# A nanobody against a bacterial nucleotidyltransferase family protein

The surface covered by the nanobody included strands bearing hydrophobic and acidic side chains, a loop carrying tryptophan and valine, and an arginine-rich, partly helical stretch.

Target sequence: MFDQMTYIKEAPWEEGLKEFIKKAKKQNIDWWLTGSCALSARGITVNPHDIDIMLNSKDENKIIEIFGDSMIEPLCNSEDWVVKKFAVLFLKTRIDLAFDPLDSLDKPEPSDCGPYAQNHLEEITWNREKIKVPPIELQLNINKRRGRTTRVRLIKEYMEQQNKTNP

Starting nanobody: QVQLVESGGALVQPGGSLRLSCAASGFTVSSLSMRWYRQAPGKEREWVAGIEAVSGIKSYEDSVEGRFTISRDDARNTVYLQMNSLKPEDTAVYYCAALRELSEIRYRFYWGQGTQVTVSS

Modelled complex:
């Protein structure tokens, strides 16, 4: 009778984020993680389907140089959206790249991907890497605003647990 | 180009009812997630109810579920919020919003100007 070990299976977002970090380090790219992956990187058990990366357009040529072969939506202007430019990569999973968040992302209140979050980033350790994420309160607020009730509950549980362990 | 115009806000007594309307232009109300929000003085704007694009699945914030009903009239390109059993804590400016979203960071809100609802004796 074989003894079956329970292996921790690496999700595609984890593999994709590791590869992104490795390549981004080579060119000293300024980036931060937001969305469901930022929650998961803190240990909140959401199920990310893709990775959401915020960037500055000063690095757009570096992004094209490093990730051009991985782009499934090329870098283009985003006149109908709330950031200046978008691109999409495929690195084990879909990675959305958003450049230069606009002030409208913080209306009526700050979001987890707007200029306010960009100026108040927190550093966390994930997979032995230091990564920047938005304040958890901003992620709570935007998920409430978007009506994501299950995610709101999970974020609230995390915040309560953090208060108990980090008084 | 995209426009949302709310109407129907009024002063009502506790226990009363009110129907808010949101007339949309520049898009078809069934093509975007349509939502109602409210904002009391000094508080952040909070989600109240939503109706999903296409499917029409409805959802509500806990404190209004069972009292409020969102609906959509595609022929009139209008969204409604029927508010019953109104309480003083429902007093707020009510905003209609359309949400176009593809991902966590690829989304856009379109907001109306708001309509005042006051629940007071």
């Amino acid at each position: 009778m074989f003894d079956q070990m329970t292996y921790i299976k690496e999700a595609p977002w984890e593999e994709g984020l590791k590869e992104f970090i490795k390549k981004a380090k080579k060119q000293n790219i300024d980036w931060w993680l937001t969305g469901s992956c930022a929650l998961s990187a803190r240990g909140i058990t959401v199920n990310p389907h893709d990775i959401d990366i915020m960037l500055n357009s000063k690095d757009e040529n570096k992004i094209i140089e490093i990730f051009g072969d991985s782009m499934i939506e090329p870098l283009c202007n985003s006149e109908d959206w709330v950031v200046k430019k978008f691109a999409v990569l495929f690195l084990k999973t879909r990675i959305d790249l958003a450049f230069d968040p606009l002030d409208s992302l913080d209306k009526p209140e700050p979001s987890d991907c707007g200029p306010y979050a960009q100026n108040h980033l927190e550093e966390i350790t994930w997979n032995r890497e230091k990564i920047k994420v938005p304040p958890i309160e901003l992620q709570l607020n935007i998920n409430k605003r978007r009506g994501r009730t299950t995610r709101v509950r999970l974020i609230k549980e995390y915040m309560e647990q953090q208060n108990k362990t980090n008084p | 180009q995209v426009q949302l115009v709310e109407s129907g806000g009024a002063l009502v007594q506790p226990g009363g009812s009110l129907r808010l309307s949101c007339a949309a232009s520049g898009f078809t109300v069934s093509s975007l997630s349509m939502r109602w929000y409210r904002q009391a003085p000094g508080k952040e704007r909070e989600w109240v109810a939503g109706i999903e694009a296409v499917s029409g699945i409805k959802s509500y914030e806990d404190s209004v579920e069972g009292r409020f009903t969102i609906s959509r009239d595609d022929a009139r390109n209008t969204v409604y919020l029927q508010m019953n059993s109104l309480k003083p804590e429902d007093t707020a400016v009510y905003y209609c919003a359309a949400l176009r979203e593809l991902s966590e960071i690829r989304y856009r809100f379109y907001w109306g100007q708001g309509t005042q609802v006051t629940v007071s004796s």

Numbering is sequential along each chain, with no antibody scheme applied. All structures were computed, and every effect on binding was a judgment about a predicted interface rather than a measurement. Each trial modified the running best, and its changes were kept only if the prediction improved.

## CDR3 and its CDR1 neighbour

Trial 1 combined Arg35→Asp, Ile105→Trp and Tyr107→Glu. Arg35 had hydrogen-bonded to the backbone of target Arg145 and Arg146, Ile105 had nestled among target Met54, Phe86, Ala98 and Cys113, and Tyr107 had touched target Leu105, Cys113 and Arg146. The binder was predicted to underperform the running best by far. No reliable pose emerged, but tryptophan may have overfilled the pocket.

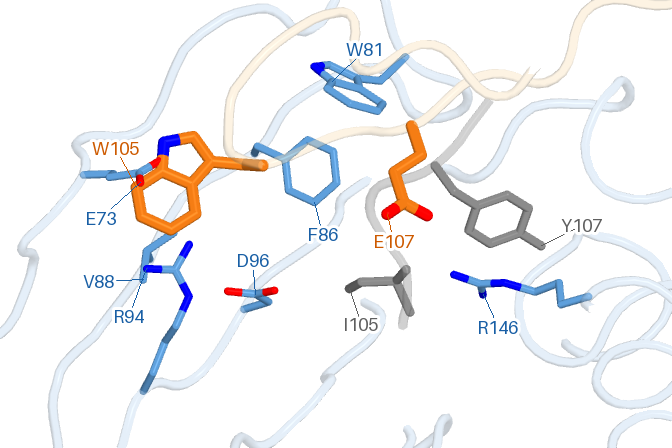
Ile105→Trp and Tyr107→Glu are overlaid on the earlier pose near target Trp81, Phe86 and Arg146, with old side chains gray, new ones orange and target residues blue. Dashes in these pictures mark polar contacts in a single prediction; a bond that most other predictions lack is treated as absent in the text.

Trial 2 paired Arg106→Ile with Tyr107→Glu. Arg106 had formed a salt bridge with target Glu73 and lain against target Trp81 and Phe86. Once these were introduced, the predicted interaction weakened greatly. The placement became uncertain, perhaps because a salt bridge was removed or an acid faced partly hydrophobic surroundings.

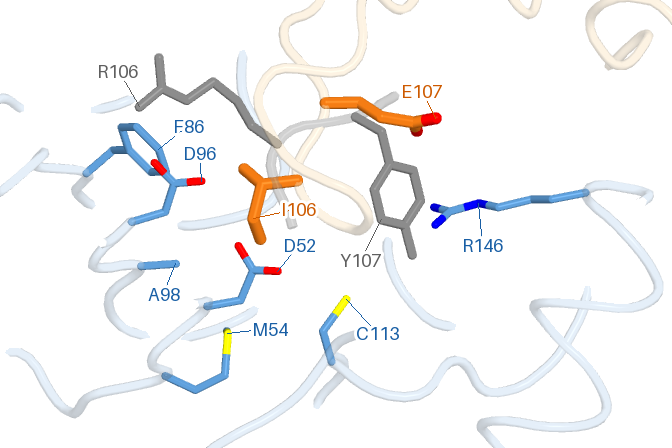
Arg106→Ile and Tyr107→Glu appear with target Phe86, Cys113 and Arg146.

Trial 3 made Leu102→Phe and Arg106→Lys, both at residues touching target Trp81. The pair was predicted to roughly preserve affinity. Phe102 met target Arg94, while Lys106 kept the aromatic contacts without the salt bridge, suggesting that this bridge was dispensable.

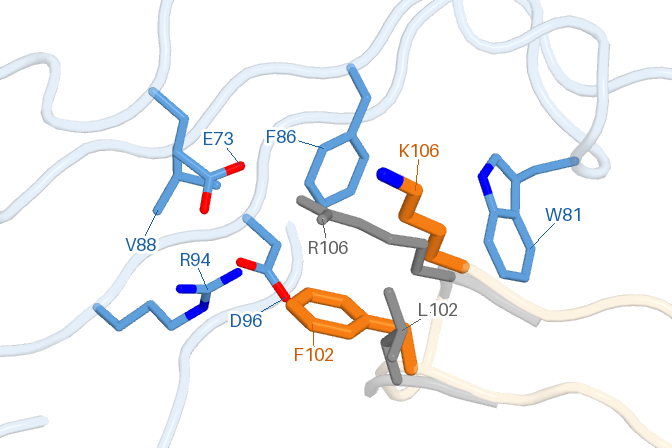
Arg106→Lys and Leu102→Phe appear with target Glu73, Trp81, Phe86 and Arg94.

Trial 4 combined Arg35→Asp, Leu102→Ile and Arg108→Gly. Arg108 had hydrogen-bonded to the backbone of target Asp80 and touched target Val82. The binder likely ranked alongside the running best. The pose shifted and none of the new residues held a lasting contact, so the original side chains seemed inessential here.

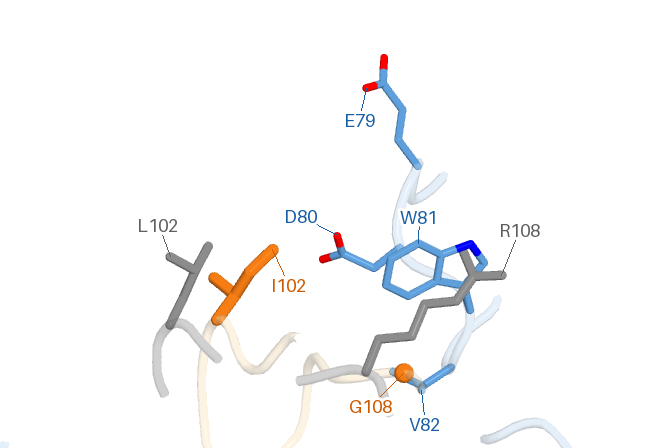
Arg108→Gly and Leu102→Ile appear with target Asp80, Trp81 and Val82.

Trial 5 joined Glu104→Val to Arg106→Phe. Glu104 had formed salt bridges with target Arg148 and Arg151. Together they gave a severely compromised predicted affinity. No dependable pose remained to show why, though losing either charge could have contributed.

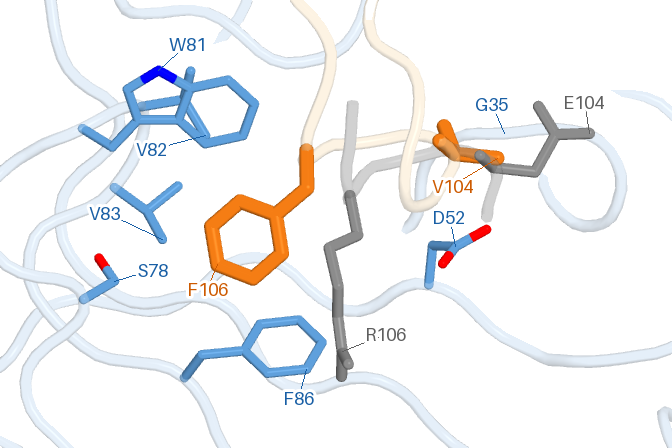
Arg106→Phe and Glu104→Val appear with target Asp52, Trp81 and Phe86.

Trial 6 introduced Arg100→Leu, Glu101→Arg and Arg108→Pro. Arg100 had touched target Trp81, and Glu101 had paired with target Arg146 and Arg148. The modelled complex suggested much looser binding. Its geometry was unresolved, but Arg101 may have repelled those arginines, or proline may have distorted CDR3.

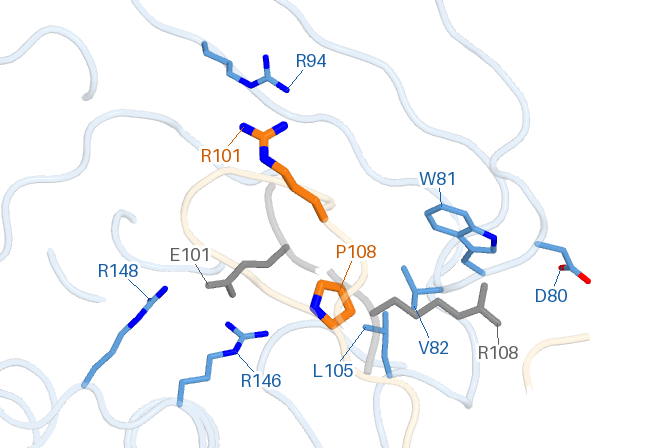
Glu101→Arg and Arg108→Pro appear with target Asp80, Arg146 and Arg148.

Trial 7 made Arg35→Ile, Ile105→Val and Arg108→Phe, altering the pocket residue and arginines that had bonded to the target backbone. The binder was predicted to underperform the running best. Val105 no longer reached target Phe86 or Asp96, and the other new residues only grazed the surface. An underfilled pocket was one plausible cause.

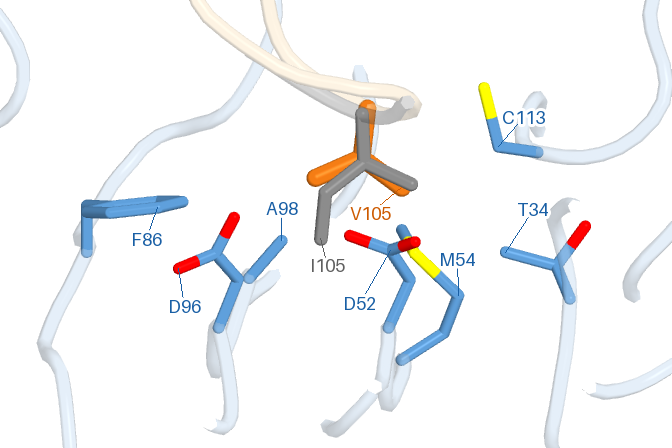
Ile105→Val appears with target Met54, Phe86, Asp96 and Ala98.

## CDR3, CDR2 and the target's loops

Trial 8 combined Leu102→Met, Arg106→Leu and Tyr107→Asp. Leu102 and Arg106 had contacted target Trp81, and Tyr107 target Leu105. Once these were introduced, the computed interaction weakened sharply. No pose could be trusted, echoing trial 2, which also paired a hydrophobic residue at 106 with an acid at 107.

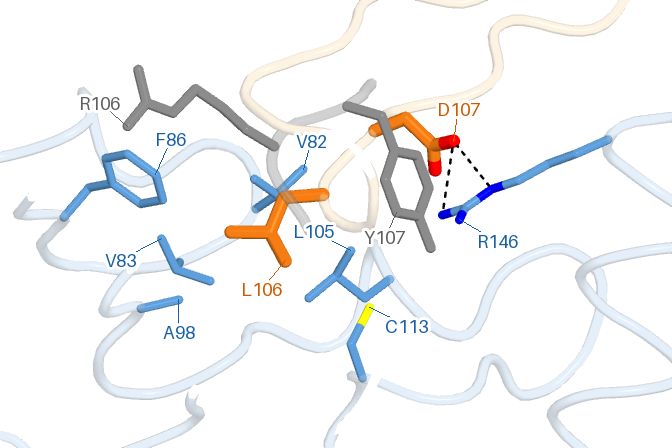
Arg106→Leu and Tyr107→Asp appear with target Phe86, Leu105 and Arg146.

Trial 9 made Arg100→Ser, Glu104→Asp and Tyr107→Thr, whose original partners included target Trp81, Arg148 and Leu105, respectively. The set was predicted to leave affinity about the same. In a shifted pose, Asp104 paired with target Arg146 and Arg148, and Thr107 formed a backbone hydrogen bond with target Val82. New contacts may have offset lost ones.

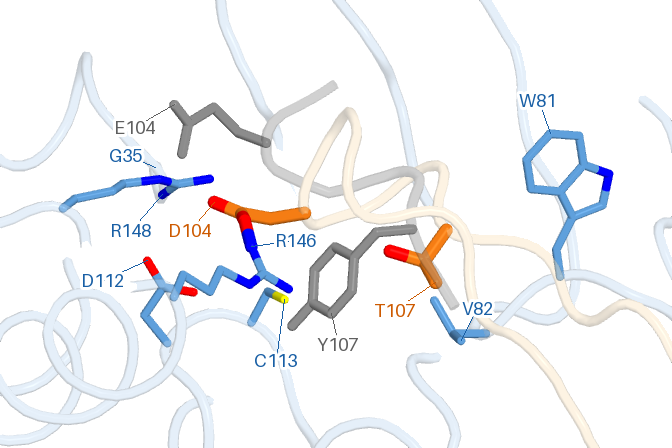
Glu104→Asp and Tyr107→Thr appear with target Val82, Arg146 and Arg148.

Trial 10 combined Val54→Ile, Arg100→Glu and Tyr107→Ile. Val54, in CDR2, had lacked a stable contact, whereas Arg100 had met target Trp81 and Tyr107 target Leu105. The binder likely ranked above the running best, and the changes were kept. Ile54 reached target Gly147, Ile107 rested on target Val82, and Glu100 had no regular partner. The nanobody also moved, bringing framework Trp47 against target Lys107 and Pro108, so the gain may have reflected the overall fit.

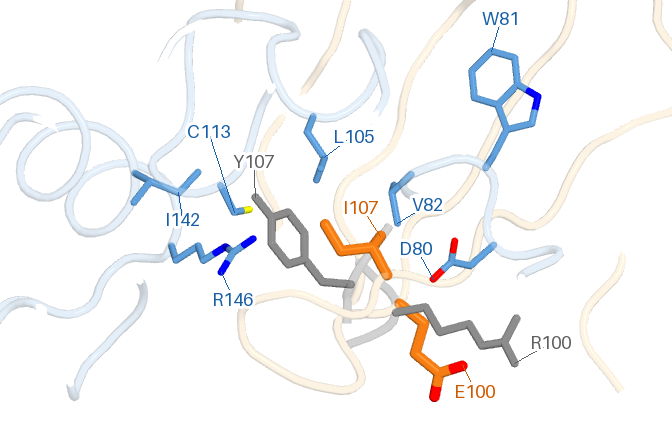
Tyr107→Ile and Arg100→Glu appear with target Trp81, Val82 and Leu105.

Trial 11 paired Ser103→Gly with Phe109→Met. Ser103 had hydrogen-bonded to target Asp96, and Phe109 had touched target Trp81 and Val82. The pair gave an improved predicted affinity and was carried forward. Gly103 lost that bond, Met109 retained target Val82, and framework Tyr37 gained a hydrogen bond to target Ser104. Added flexibility perhaps let CDR3 settle better.

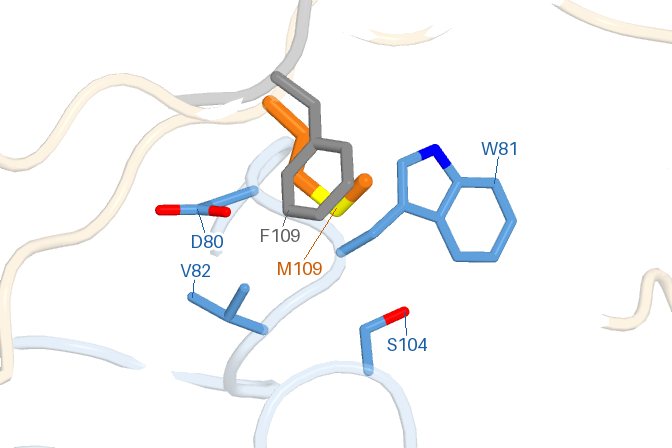
Phe109→Met appears with target Asp80, Trp81, Val82 and Ser104.

Trial 12 introduced Ser59→Ile in CDR2, Ile107→Gln and Arg108→Lys. The old residues had touched target Pro108, Val82 and, faintly, Asp80, respectively. The modelled complex suggested far looser binding. All the new residues made contacts, but Tyr37 lost its hydrogen bond and Met109 left target Val82. These indirect losses may have contributed, though they hardly explained so large a drop.

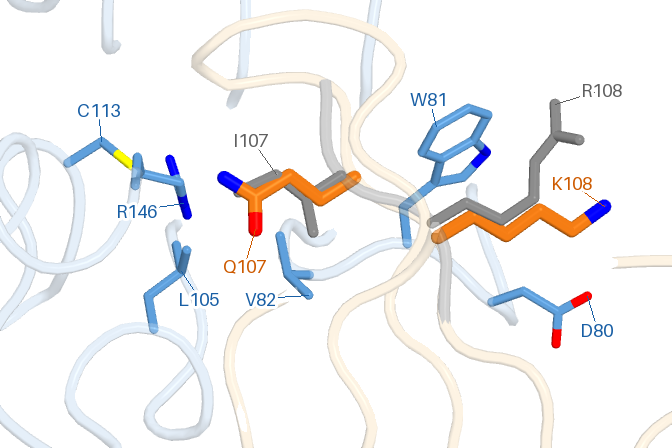
Ile107→Gln and Arg108→Lys appear with target Asp80, Trp81 and Val82.

## CDR1, CDR2 and target Arg145

Trial 13 made Leu32→Tyr and Ser33→Ala in CDR1 and Ala53→Ser in CDR2. None of these positions had consistently touched the target. The binder was predicted to outperform the running best and replaced it. The new residues also stayed clear, but nearby Ser55 regained a hydrogen bond to the backbone of target Arg145 while Arg35 lost its bonds to the target backbone. The benefit was probably indirect, through loop shape.

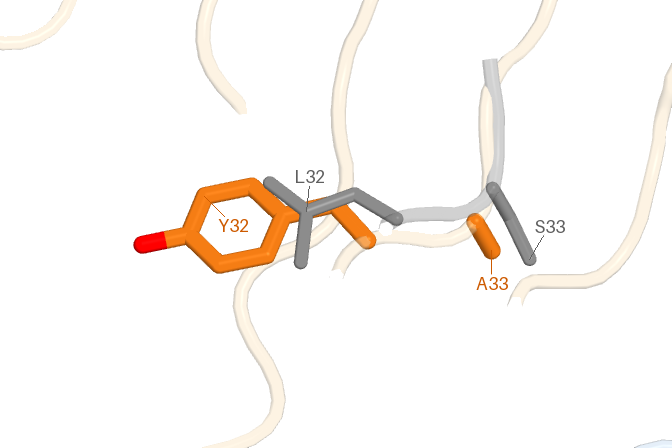
Leu32→Tyr and Ser33→Ala appear with no target residue near enough to draw.

Trial 14 paired Arg35→Gln with Ser55→Pro. Arg35 had only brushed target Lys107 and Pro108, while Ser55 had bonded to target Arg145. Once these were introduced, the predicted interaction weakened greatly. Gln35 remained marginal, and Pro55, Ile57 and Ser59 lost interactions with target Arg145. Proline cannot donate a hydrogen bond and may also have reshaped CDR2.

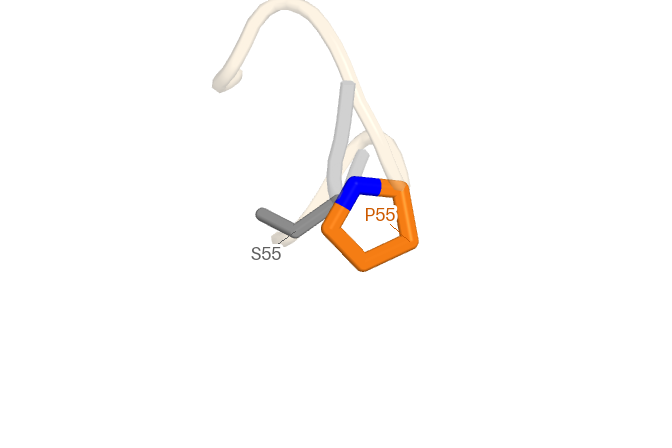
Ser55→Pro appears with the old binder overlaid on the new pose and no target residue within drawing range.

## The combined CDR2 and CDR3 face

Trial 15 combined Ile54→Leu, Ile57→Val and Ile105→Thr. These isoleucines had contacted target Gly147, target Arg145 and the pocket, respectively. The set was predicted to reduce affinity. Leu54 and Val57 disengaged, and Thr105 fell short of target Phe86, Asp96 and Ala98. Poorer packing by either loop could have been responsible.

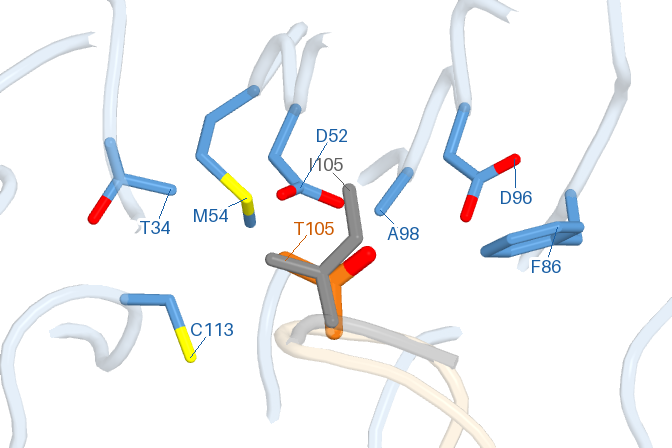
Ile105→Thr appears with target Met54, Phe86, Asp96 and Ala98.

Trial 16 made Ile57→Trp, Ile107→Tyr and Met109→Leu. Ile57 had touched target Arg145, while Ile107 and Met109 had formed backbone hydrogen bonds with target Val82 and Asp80, respectively. The binder likely ranked far below the running best. Each new side chain found contacts, but both backbone bonds disappeared, suggesting that the added bulk disturbed the fit.

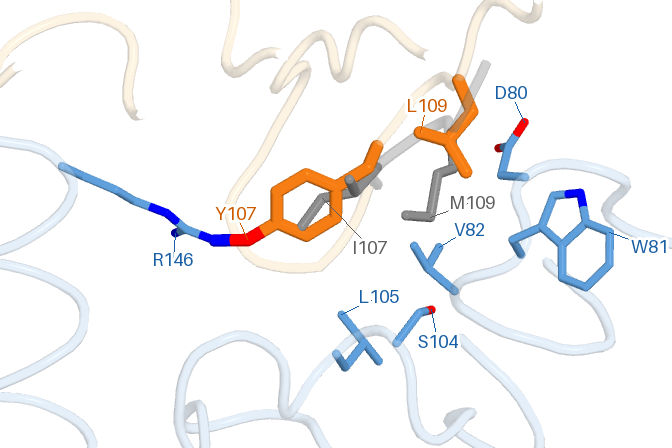
Ile107→Tyr and Met109→Leu appear with target Trp81, Val82 and Arg146.

## The whole interface

The best design came from trial 13 and was predicted to bind far better than the start, with a confidently modelled interface. It carried Leu32→Tyr, Ser33→Ala, Ala53→Ser, Val54→Ile, Arg100→Glu, Ser103→Gly, Tyr107→Ile and Phe109→Met.

Final nanobody: QVQLVESGGALVQPGGSLRLSCAASGFTVSSYAMRWYRQAPGKEREWVAGIESISGIKSYEDSVEGRFTISRDDARNTVYLQMNSLKPEDTAVYYCAALEELGEIRIRMYWGQGTQVTVSS

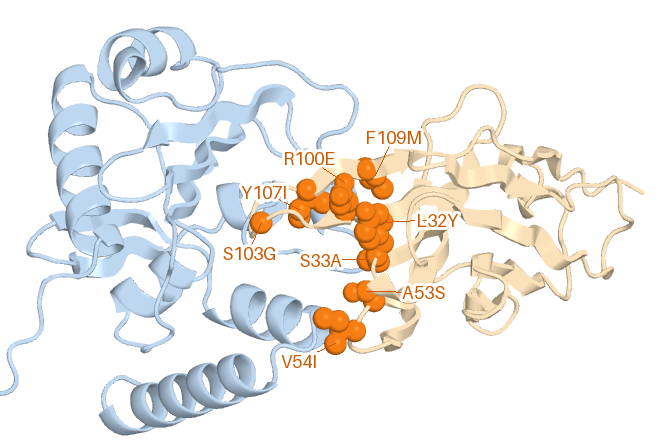
The final complex shows the target in pale blue and the binder in pale orange, with side chains that differ from the start as orange spheres.

Because changes always came in groups, preferences at single positions remained inferences. In CDR3, the predictions favored acids at 101 and 104 facing the target's arginines, isoleucine filling the pocket at 105, and a long, positive side chain at 106 against target Trp81 and Phe86. They also favored Ile107 and Met109 lying along the target's Asp80–Val82 loop. In CDR2, they favored Ile54 against target Gly147, with Ser55, Ile57 and Ser59 around target Arg145.

The predictions disfavored designs that resized Ile105, reversed the charge at 101, removed it at 104 or 106, or placed an acid at 107. Designs with proline at 55 or 108 also fared poorly, as did those with glutamine at 107 or aromatic bulk at 57 and 107 in the shifted pose.